# Nanobody variants against a DksA C4-type domain-containing protein

The target is a DksA C4-type domain-containing protein from a Patescibacteria bacterium.

Target sequence (possibly one domain of the protein): MPEIIVDLPPSFKAPEVDAVLDKIFGRSRTKSIKDATCIKCEDTDLSFKDELSVIEYSISGLCQTCQDDLFGDE

Starting nanobody, numbered sequentially rather than by an antibody scheme: QVQLVESGGRLVQTGGSLRLSCAASGDTFSILIMGWFRQAPGKEREFVAAILVKDGNAYYADSVAGRFTISRDNAKNTVALQMNSLKPEDTAIYYCAAISSSRRLLRPLYWGQGTQVTVSS

Predicted complex (target, then binder):
């Protein structure tokens, strides 16, 4: 299966995005990702429905369920 | 593309109040989080307040909690920052910011041009 090389979003390490997400969720984005946990609900059973959701986890630290809540799965 | 325009910055006295406003235009349906940052002379830009568009929950830096209130007018795609009990250390350029998504990915912050708030003693 060909892999699409996806440019990492500039915000992956942007301090201002980290400040917002850390404050909203009360946890460090980078630590949550390093520990393979969800920044919001702390779930460690990280299963994702597609590659886009995995990439988003590397940006926000949100598990699949919390991503669906934030982005509005409509 | 999202455009942000701040207004309301001015000179006020210590203990005073001021309301800043930020209007969003362009692809506003993609906005997930709106907020405010500020930058004082000689300091790094710091987070002030944010509001989640979906549920309206607001979040504040410890330095402004209890004094500032962020609110959003859904009908107008505007966000306001009500600043009470102002102190000289609140003097800064205040920037409106937005985090949007594209295809369920968070995008970099969009920034307004800033509005100057000066609190005199």
């Amino acid at each position: 299966m060909p892999e699409i090389i996806v440019d990492l979003p500039p915000s992956f390490k942007a301090p201002e995005v980290d400040a917002v997400l850390d404050k909203i969720f009360g946890r460090s984005r980078t630590k949550s990702i390093k520990d393979a946990t969800c920044i919001k609900c702390e779930d460690t059973d990280l299963s994702f429905k597609d590659e886009l959701s995995v990439i988003e986890y590397s940006i926000s630290g949100l598990c699949q369920t919390c991503q669906d809540d934030l982005f509005g799965d409509e | 593309q999202v455009q942000l325009v701040e207004s309301g910055g001015r000179l006020v006295q210590t203990g005073g109040s001021l309301r800043l406003s930020c209007a969003a235009s362009g692809d506003t349906f993609s906005i997930l989080i709106m907020g405010w940052f500020r930058q004082a002379p000689g300091k790094e830009r710091e987070f002030v307040a944010a509001i989640l568009v979906k549920d309206g929950n607001a979040y504040y830096a410890d330095s402004v909690a209890g004094r500032f209130t962020i609110s959003r007018d859904n009908a107008k795609n505007t966000v306001a920052l009500q600043m009470n009990s102002l102190k000289p250390e609140d003097t800064a350029i205040y920037y409106c910011a937005a985090i949007s998504s594209s295809r369920r990915l968070l995008r970099p912050l969009y920034w307004g041009q800033g509005t100057q708030v000066t609190v005199s003693s």

All structures and changes in binding described here are computed, not measured.

1. Leu32Lys changes a CDR1 residue that rests against the target's Leu70 and Phe71. The variant comes out level in the prediction, so the starting design remains the current lead. Lys32 keeps both contacts and adds a salt bridge to target Glu74, while binder Ile33 and Phe47 lose touch with target Val20. The lysine's hydrocarbon stem probably stands in for leucine, and the gains and losses may cancel.

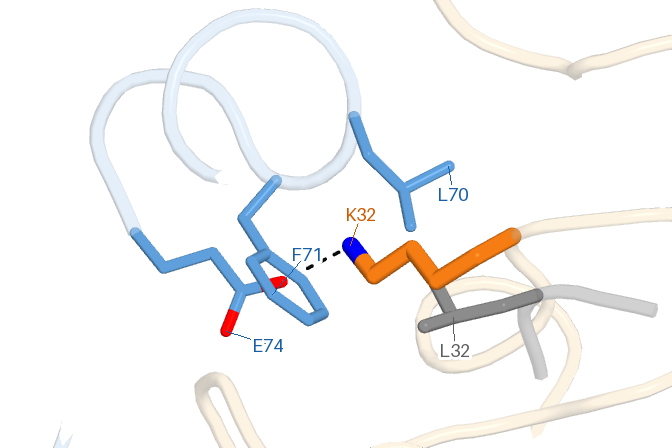
Leu32Lys, with the old side chain in gray, the new one in orange, and target Leu70, Phe71 and Glu74 in blue. The close-ups each come from a single predicted structure, whose polar contacts are dashed; a bond that most other predictions lack is treated as absent in the text.

2. Lys54Asn/Tyr59Leu alters CDR2, where Lys54 hydrogen-bonds to the backbone of target Asp69 and Tyr59 lies against target Lys23 and Ile24. The prediction puts the pair behind the current lead. No reliable bound structure emerges. The shorter side chains may fall short of their partners, but neither edit can be singled out.

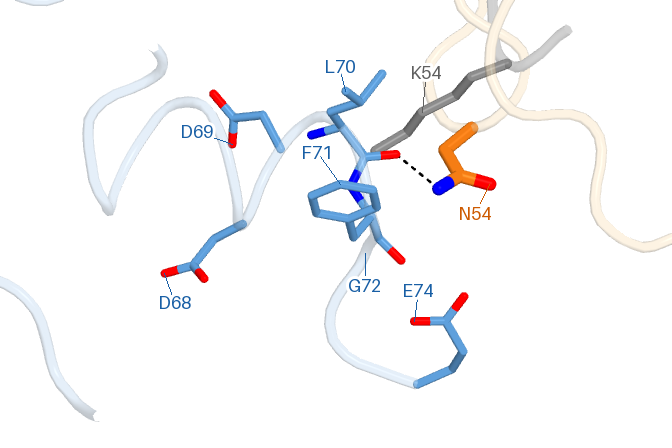
Lys54Asn beside target Asp68, Asp69, Leu70 and Phe71.

3. Ile33Glu replaces a CDR1 side chain that touches target Val20 and Ile24. This variant comes out far behind in the prediction. Its placement on the target is uncertain, but a likely cause is the cost of stripping water from a carboxylate against nonpolar residues.

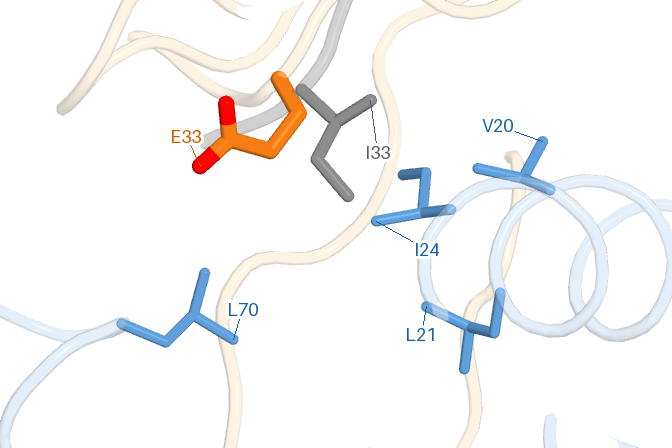
Ile33Glu, laid onto the earlier design's pose, with target Val20, Leu21, Ile24 and Leu70.

4. Arg104Phe removes a CDR3 arginine that forms a salt bridge with target Asp68 and leans on Phe71, close to the like charge of target Lys49. In the prediction it falls behind, and no dependable pose results. Pairing with Asp68 seems to be worth more than an aromatic ring or relief from the nearby positive charge.

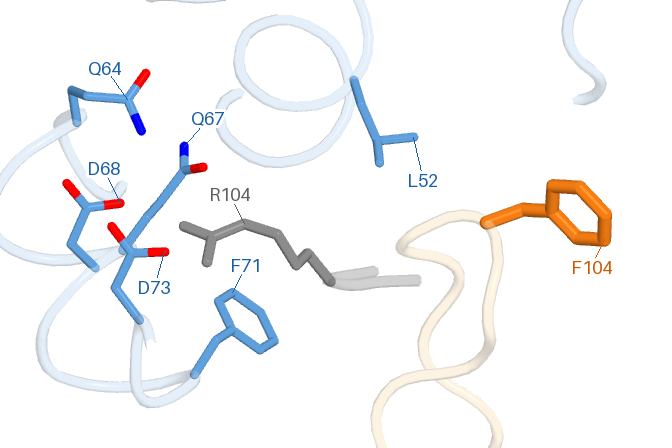
Arg104Phe, laid onto the earlier design's pose, with target Gln67, Asp68 and Phe71.

5. Ile33Val/Leu105Met edits Ile33, which meets target Val20 and Ile24, and CDR3's Leu105, which nestles among target Leu52, Ile55, Glu56 and Ile59. The variant lands far behind in the prediction and cannot be placed with confidence. Both edits stay nonpolar, which suggests that exact shape matters at one or both positions.

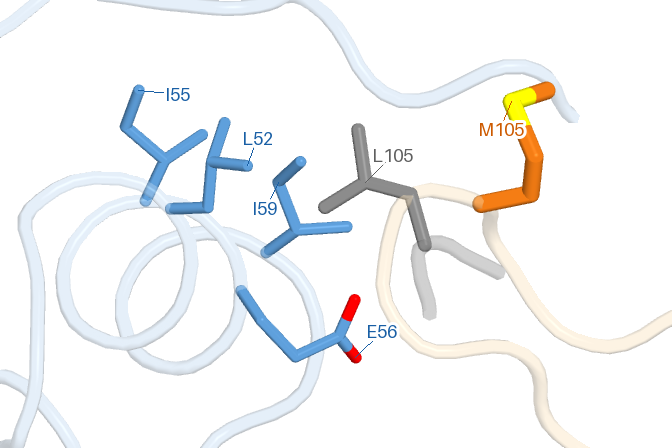
Leu105Met among target Leu52, Ile55, Glu56 and Ile59.

6. Lys54Glu/Leu105Lys reverses the charge next to target Asp69 and replaces the leucine lying against target Leu52, Ile55, Glu56 and Ile59. The prediction leaves it far behind, with no trustworthy pose. Glu54 could be repelled by Asp69, and Lys105 would bring a charge to a largely nonpolar patch. Either could account for the loss.

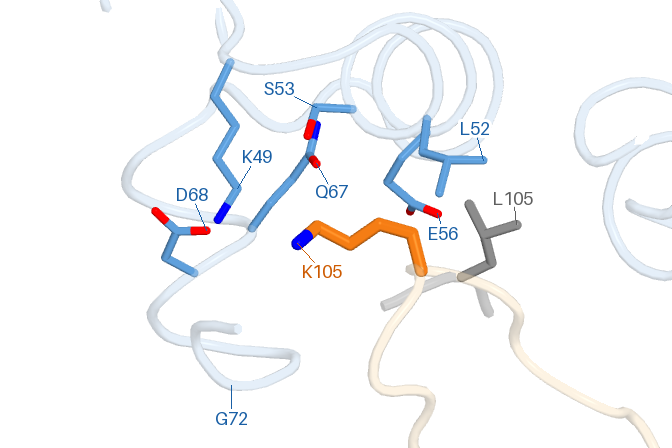
Leu105Lys with target Lys49, Leu52, Glu56 and Asp68.

7. Pro108Asp/Leu109Pro changes neighbours in CDR3: Pro108 has no lasting target contact, and Leu109 touches target Glu16 and Val17. The variant comes out ahead in the prediction and becomes the current lead. Asp108 forms a salt bridge with target Lys13, Pro109 retains only Val17, and binder Leu106 loses target Ile59. The new charge pair plausibly helps, though moving the proline may also favor the loop's bound shape.

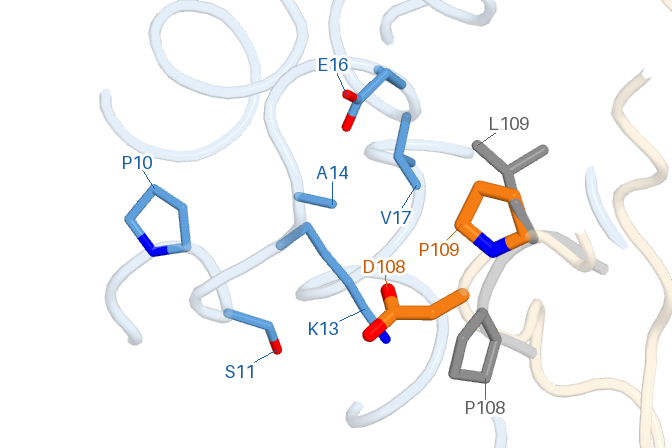
Pro108Asp/Leu109Pro near target Lys13, Glu16 and Val17.

8. Leu32Ile swaps the leucine against target Leu70 and Phe71 for its isomer. The prediction places it ahead, and Ile32 joins the current lead. It touches the same residues, so the contacts do not explain the gain. Branching nearer the backbone may fit this nonpolar surface better.

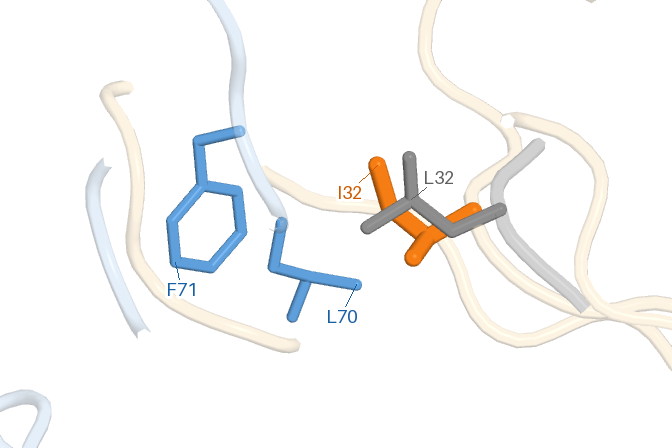
Leu32Ile beside target Leu70 and Phe71.

9. Ile99Phe/Leu106Tyr brings aromatic rings into CDR3. Ile99 touches target Val20, while Leu106 meets target Leu21 and Phe71 and hydrogen-bonds through its backbone to target Glu56. This pair comes out far behind in the prediction. Phe99 still touches Val20, and Tyr106 keeps the backbone bond, but its ring lies against Glu56 and Ile59 instead. Binder Arg104 also loses its salt bridge to target Asp68. One or both rings may be too bulky.

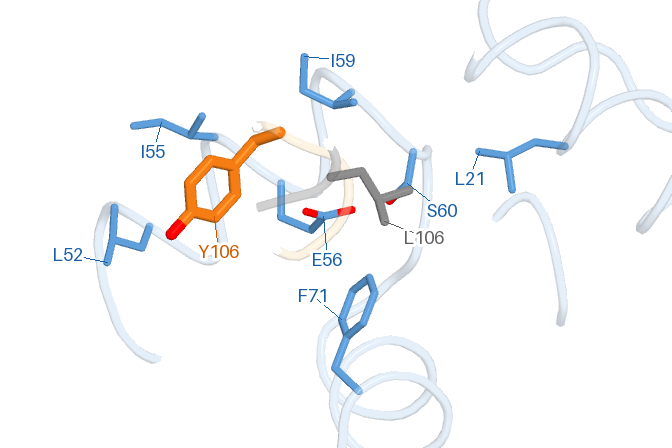
Leu106Tyr with target Leu21, Glu56, Ile59 and Phe71.

10. Ile99Leu, on its own, reshapes that same contact with target Val20. It trails the current lead in the prediction. Leu99 only grazes Val20, suggesting that isoleucine's branching fills this spot better.

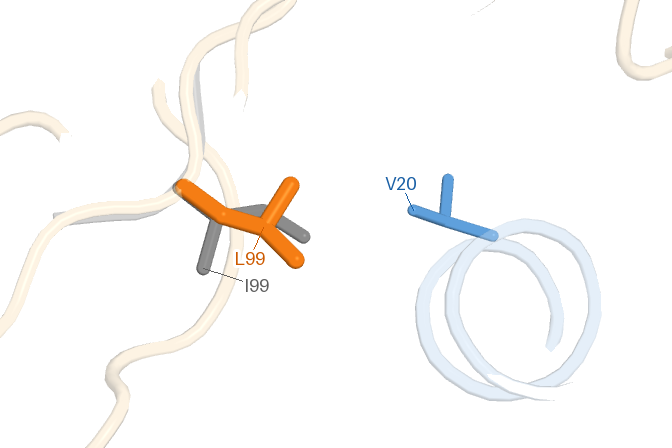
Ile99Leu next to target Val20.

11. Leu52Phe/Arg104Pro edits the binder's Leu52, a CDR2 residue that just brushes target Leu70, and Arg104, which in the current lead pairs with target Asp68 and Glu74 and rests on Phe71. The variant falls far behind in the prediction, without a reliable pose. Proline cannot make those salt bridges and may distort CDR3, although Phe52 could contribute too.

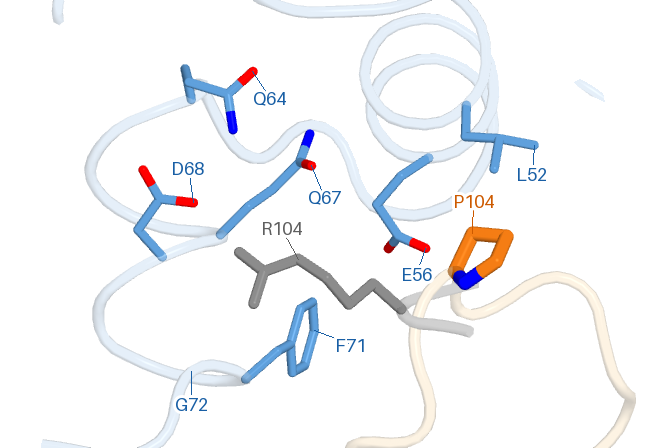
Arg104Pro with target Gln67, Asp68, Phe71 and Gly72.

12. Asp108Thr takes away the charge paired with target Lys13. The prediction has it behind. Thr108 touches target Glu16 instead, and binder Ile33 shifts from target Val20 and Ile24 to Leu70. This supports a contribution from the aspartate itself, probably through its salt bridge.

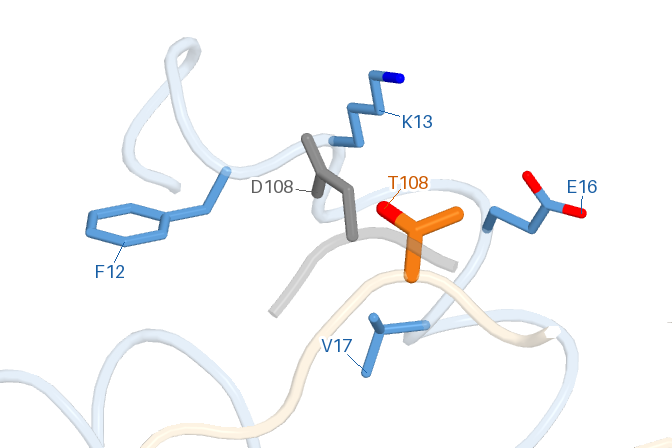
Asp108Thr near target Phe12, Lys13, Glu16 and Val17.

13. Tyr59Lys replaces the CDR2 ring lying against target Lys23 and Ile24. It comes out ahead in the prediction and is carried into the current lead. Lys59 keeps both contacts, while binder Phe37 and Phe47 now reach target Ala19 and binder Ala50 reaches Ile24. A slimmer, flexible chain may let this face settle closer to the target helix, despite the like charge of Lys23.

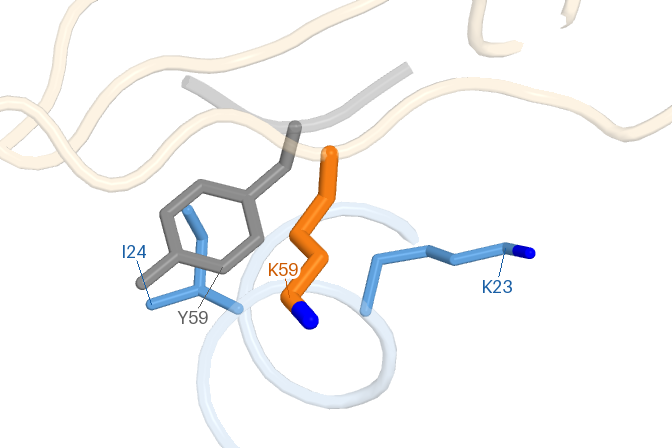
Tyr59Lys beside target Lys23 and Ile24.

14. Ile32Asn/Lys59Tyr puts a polar residue against target Leu70 and Phe71 and restores tyrosine where lysine meets target Lys23 and Ile24. In the prediction, the pair ends up far behind. Asn32 keeps its neighbours and hydrogen-bonds to the Leu70 backbone, Tyr59 touches target Ile24 and Phe25, and binder Ile33 leaves target Val20 and Ile24. Undoing the previous gain probably explains part of the drop, and a short amide on a nonpolar surface may add to it.

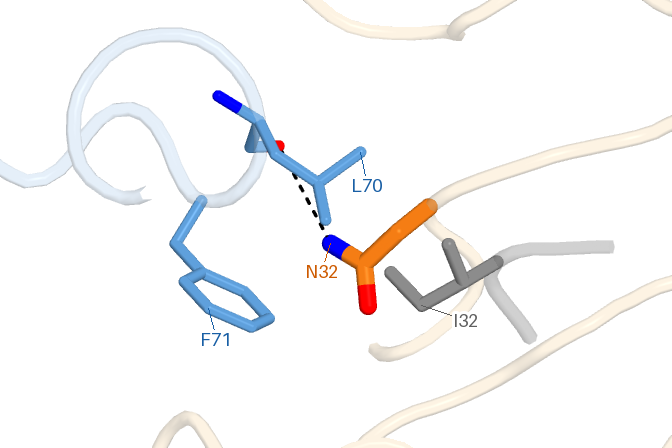
Ile32Asn beside target Leu70 and Phe71.

15. Pro109Arg exchanges the proline touching target Val17 for a long, charged residue. The prediction puts it far behind. Arg109 still meets Val17, but binder Arg45 loses a salt bridge to target Glu16, and binder Phe37 and Phe47 part from target Ala19. Added bulk, added charge or a looser loop may unseat the neighbouring framework.

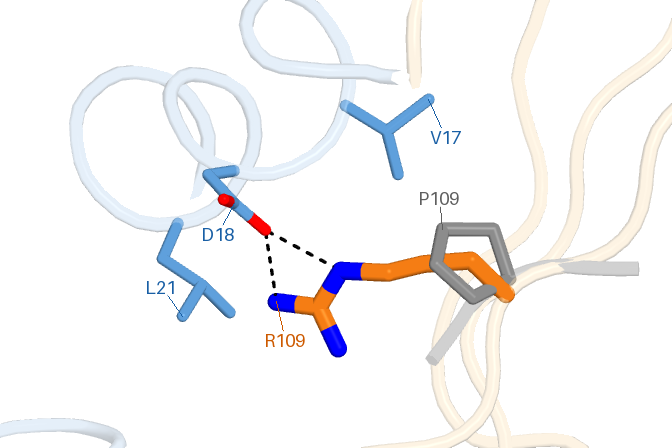
Pro109Arg with target Val17, Asp18 and Leu21.

16. Ser101Ala removes the hydroxyl from a CDR3 residue beside target Phe71. This variant comes out behind in the prediction. Ala101 keeps that contact, yet binder Ile33 loses target Ile24 and binder Asp108 loses its bridge to target Lys13. The local contacts offer no explanation, though the hydroxyl might help shape the loop.

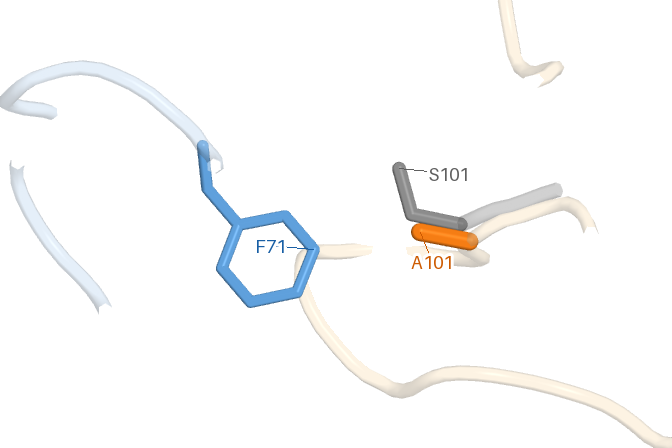
Ser101Ala next to target Phe71.

17. Leu105Ile moves the branch point of the side chain set among target Leu52, Ile55, Glu56 and Ile59. It is about even with the current lead in the prediction, and Leu105 is retained. Ile105 loses Ile59 but keeps the other contacts, which seem sufficient.

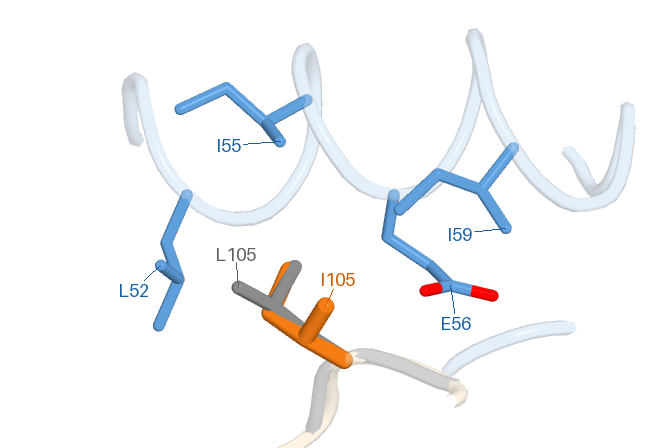
Leu105Ile among target Leu52, Ile55, Glu56 and Ile59.

The best design overall is variant 13, carrying Leu32Ile/Tyr59Lys/Pro108Asp/Leu109Pro. It comes out far ahead of the starting nanobody in the prediction, and its interface is modelled with moderate confidence.

Final sequence: QVQLVESGGRLVQTGGSLRLSCAASGDTFSIIIMGWFRQAPGKEREFVAAILVKDGNAKYADSVAGRFTISRDNAKNTVALQMNSLKPEDTAIYYCAAISSSRRLLRDPYWGQGTQVTVSS

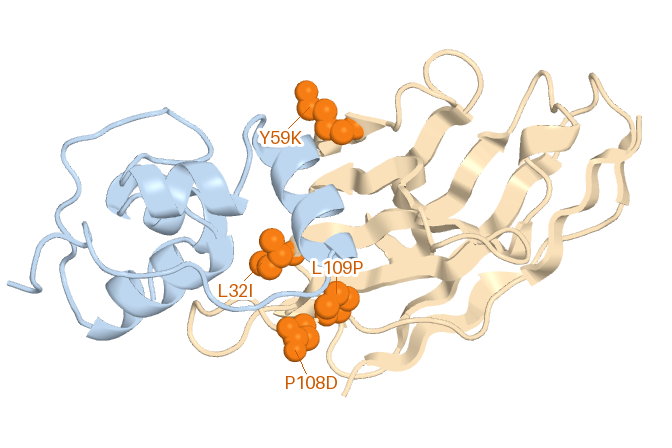
The whole final complex, with the target in pale blue, the binder in pale orange and the side chains that differ from the start as orange spheres.

Against this target, the predictions favor branched aliphatic side chains on the nonpolar faces of its helices. Binder Ile32 covers target Leu70 and Phe71, Ile33 covers target Val20 and Ile24, and Ile99 also meets Val20. Binder Leu106 sits against target Leu21 and Phe71, and either leucine or isoleucine at 105 suits the patch around target Leu52 and Ile55. The framework's Phe37 and Phe47 add contacts around target Ala19 and Val20, though neither is varied here.

Around that core, the predictions favor matched charges: binder Arg104 with target Asp68, and binder Asp108 with target Lys13. The modelled complex also pairs binder Arg45 and Asp62 with target Glu16 and Lys23, respectively, and bonds binder Lys54 to the backbone of target Asp69. In the binder, lysine is preferred to tyrosine at 59, serine to alanine at 101, and proline to arginine at 109.

The single edits most disfavored in the predictions are glutamate at 33 and arginine at 109, followed by leucine at 99, alanine at 101 and loss of the charge at 104 or 108. Aromatic rings at 99 and 106, asparagine at 32, and lysine or methionine at 105 also look risky, though each appears only alongside another edit.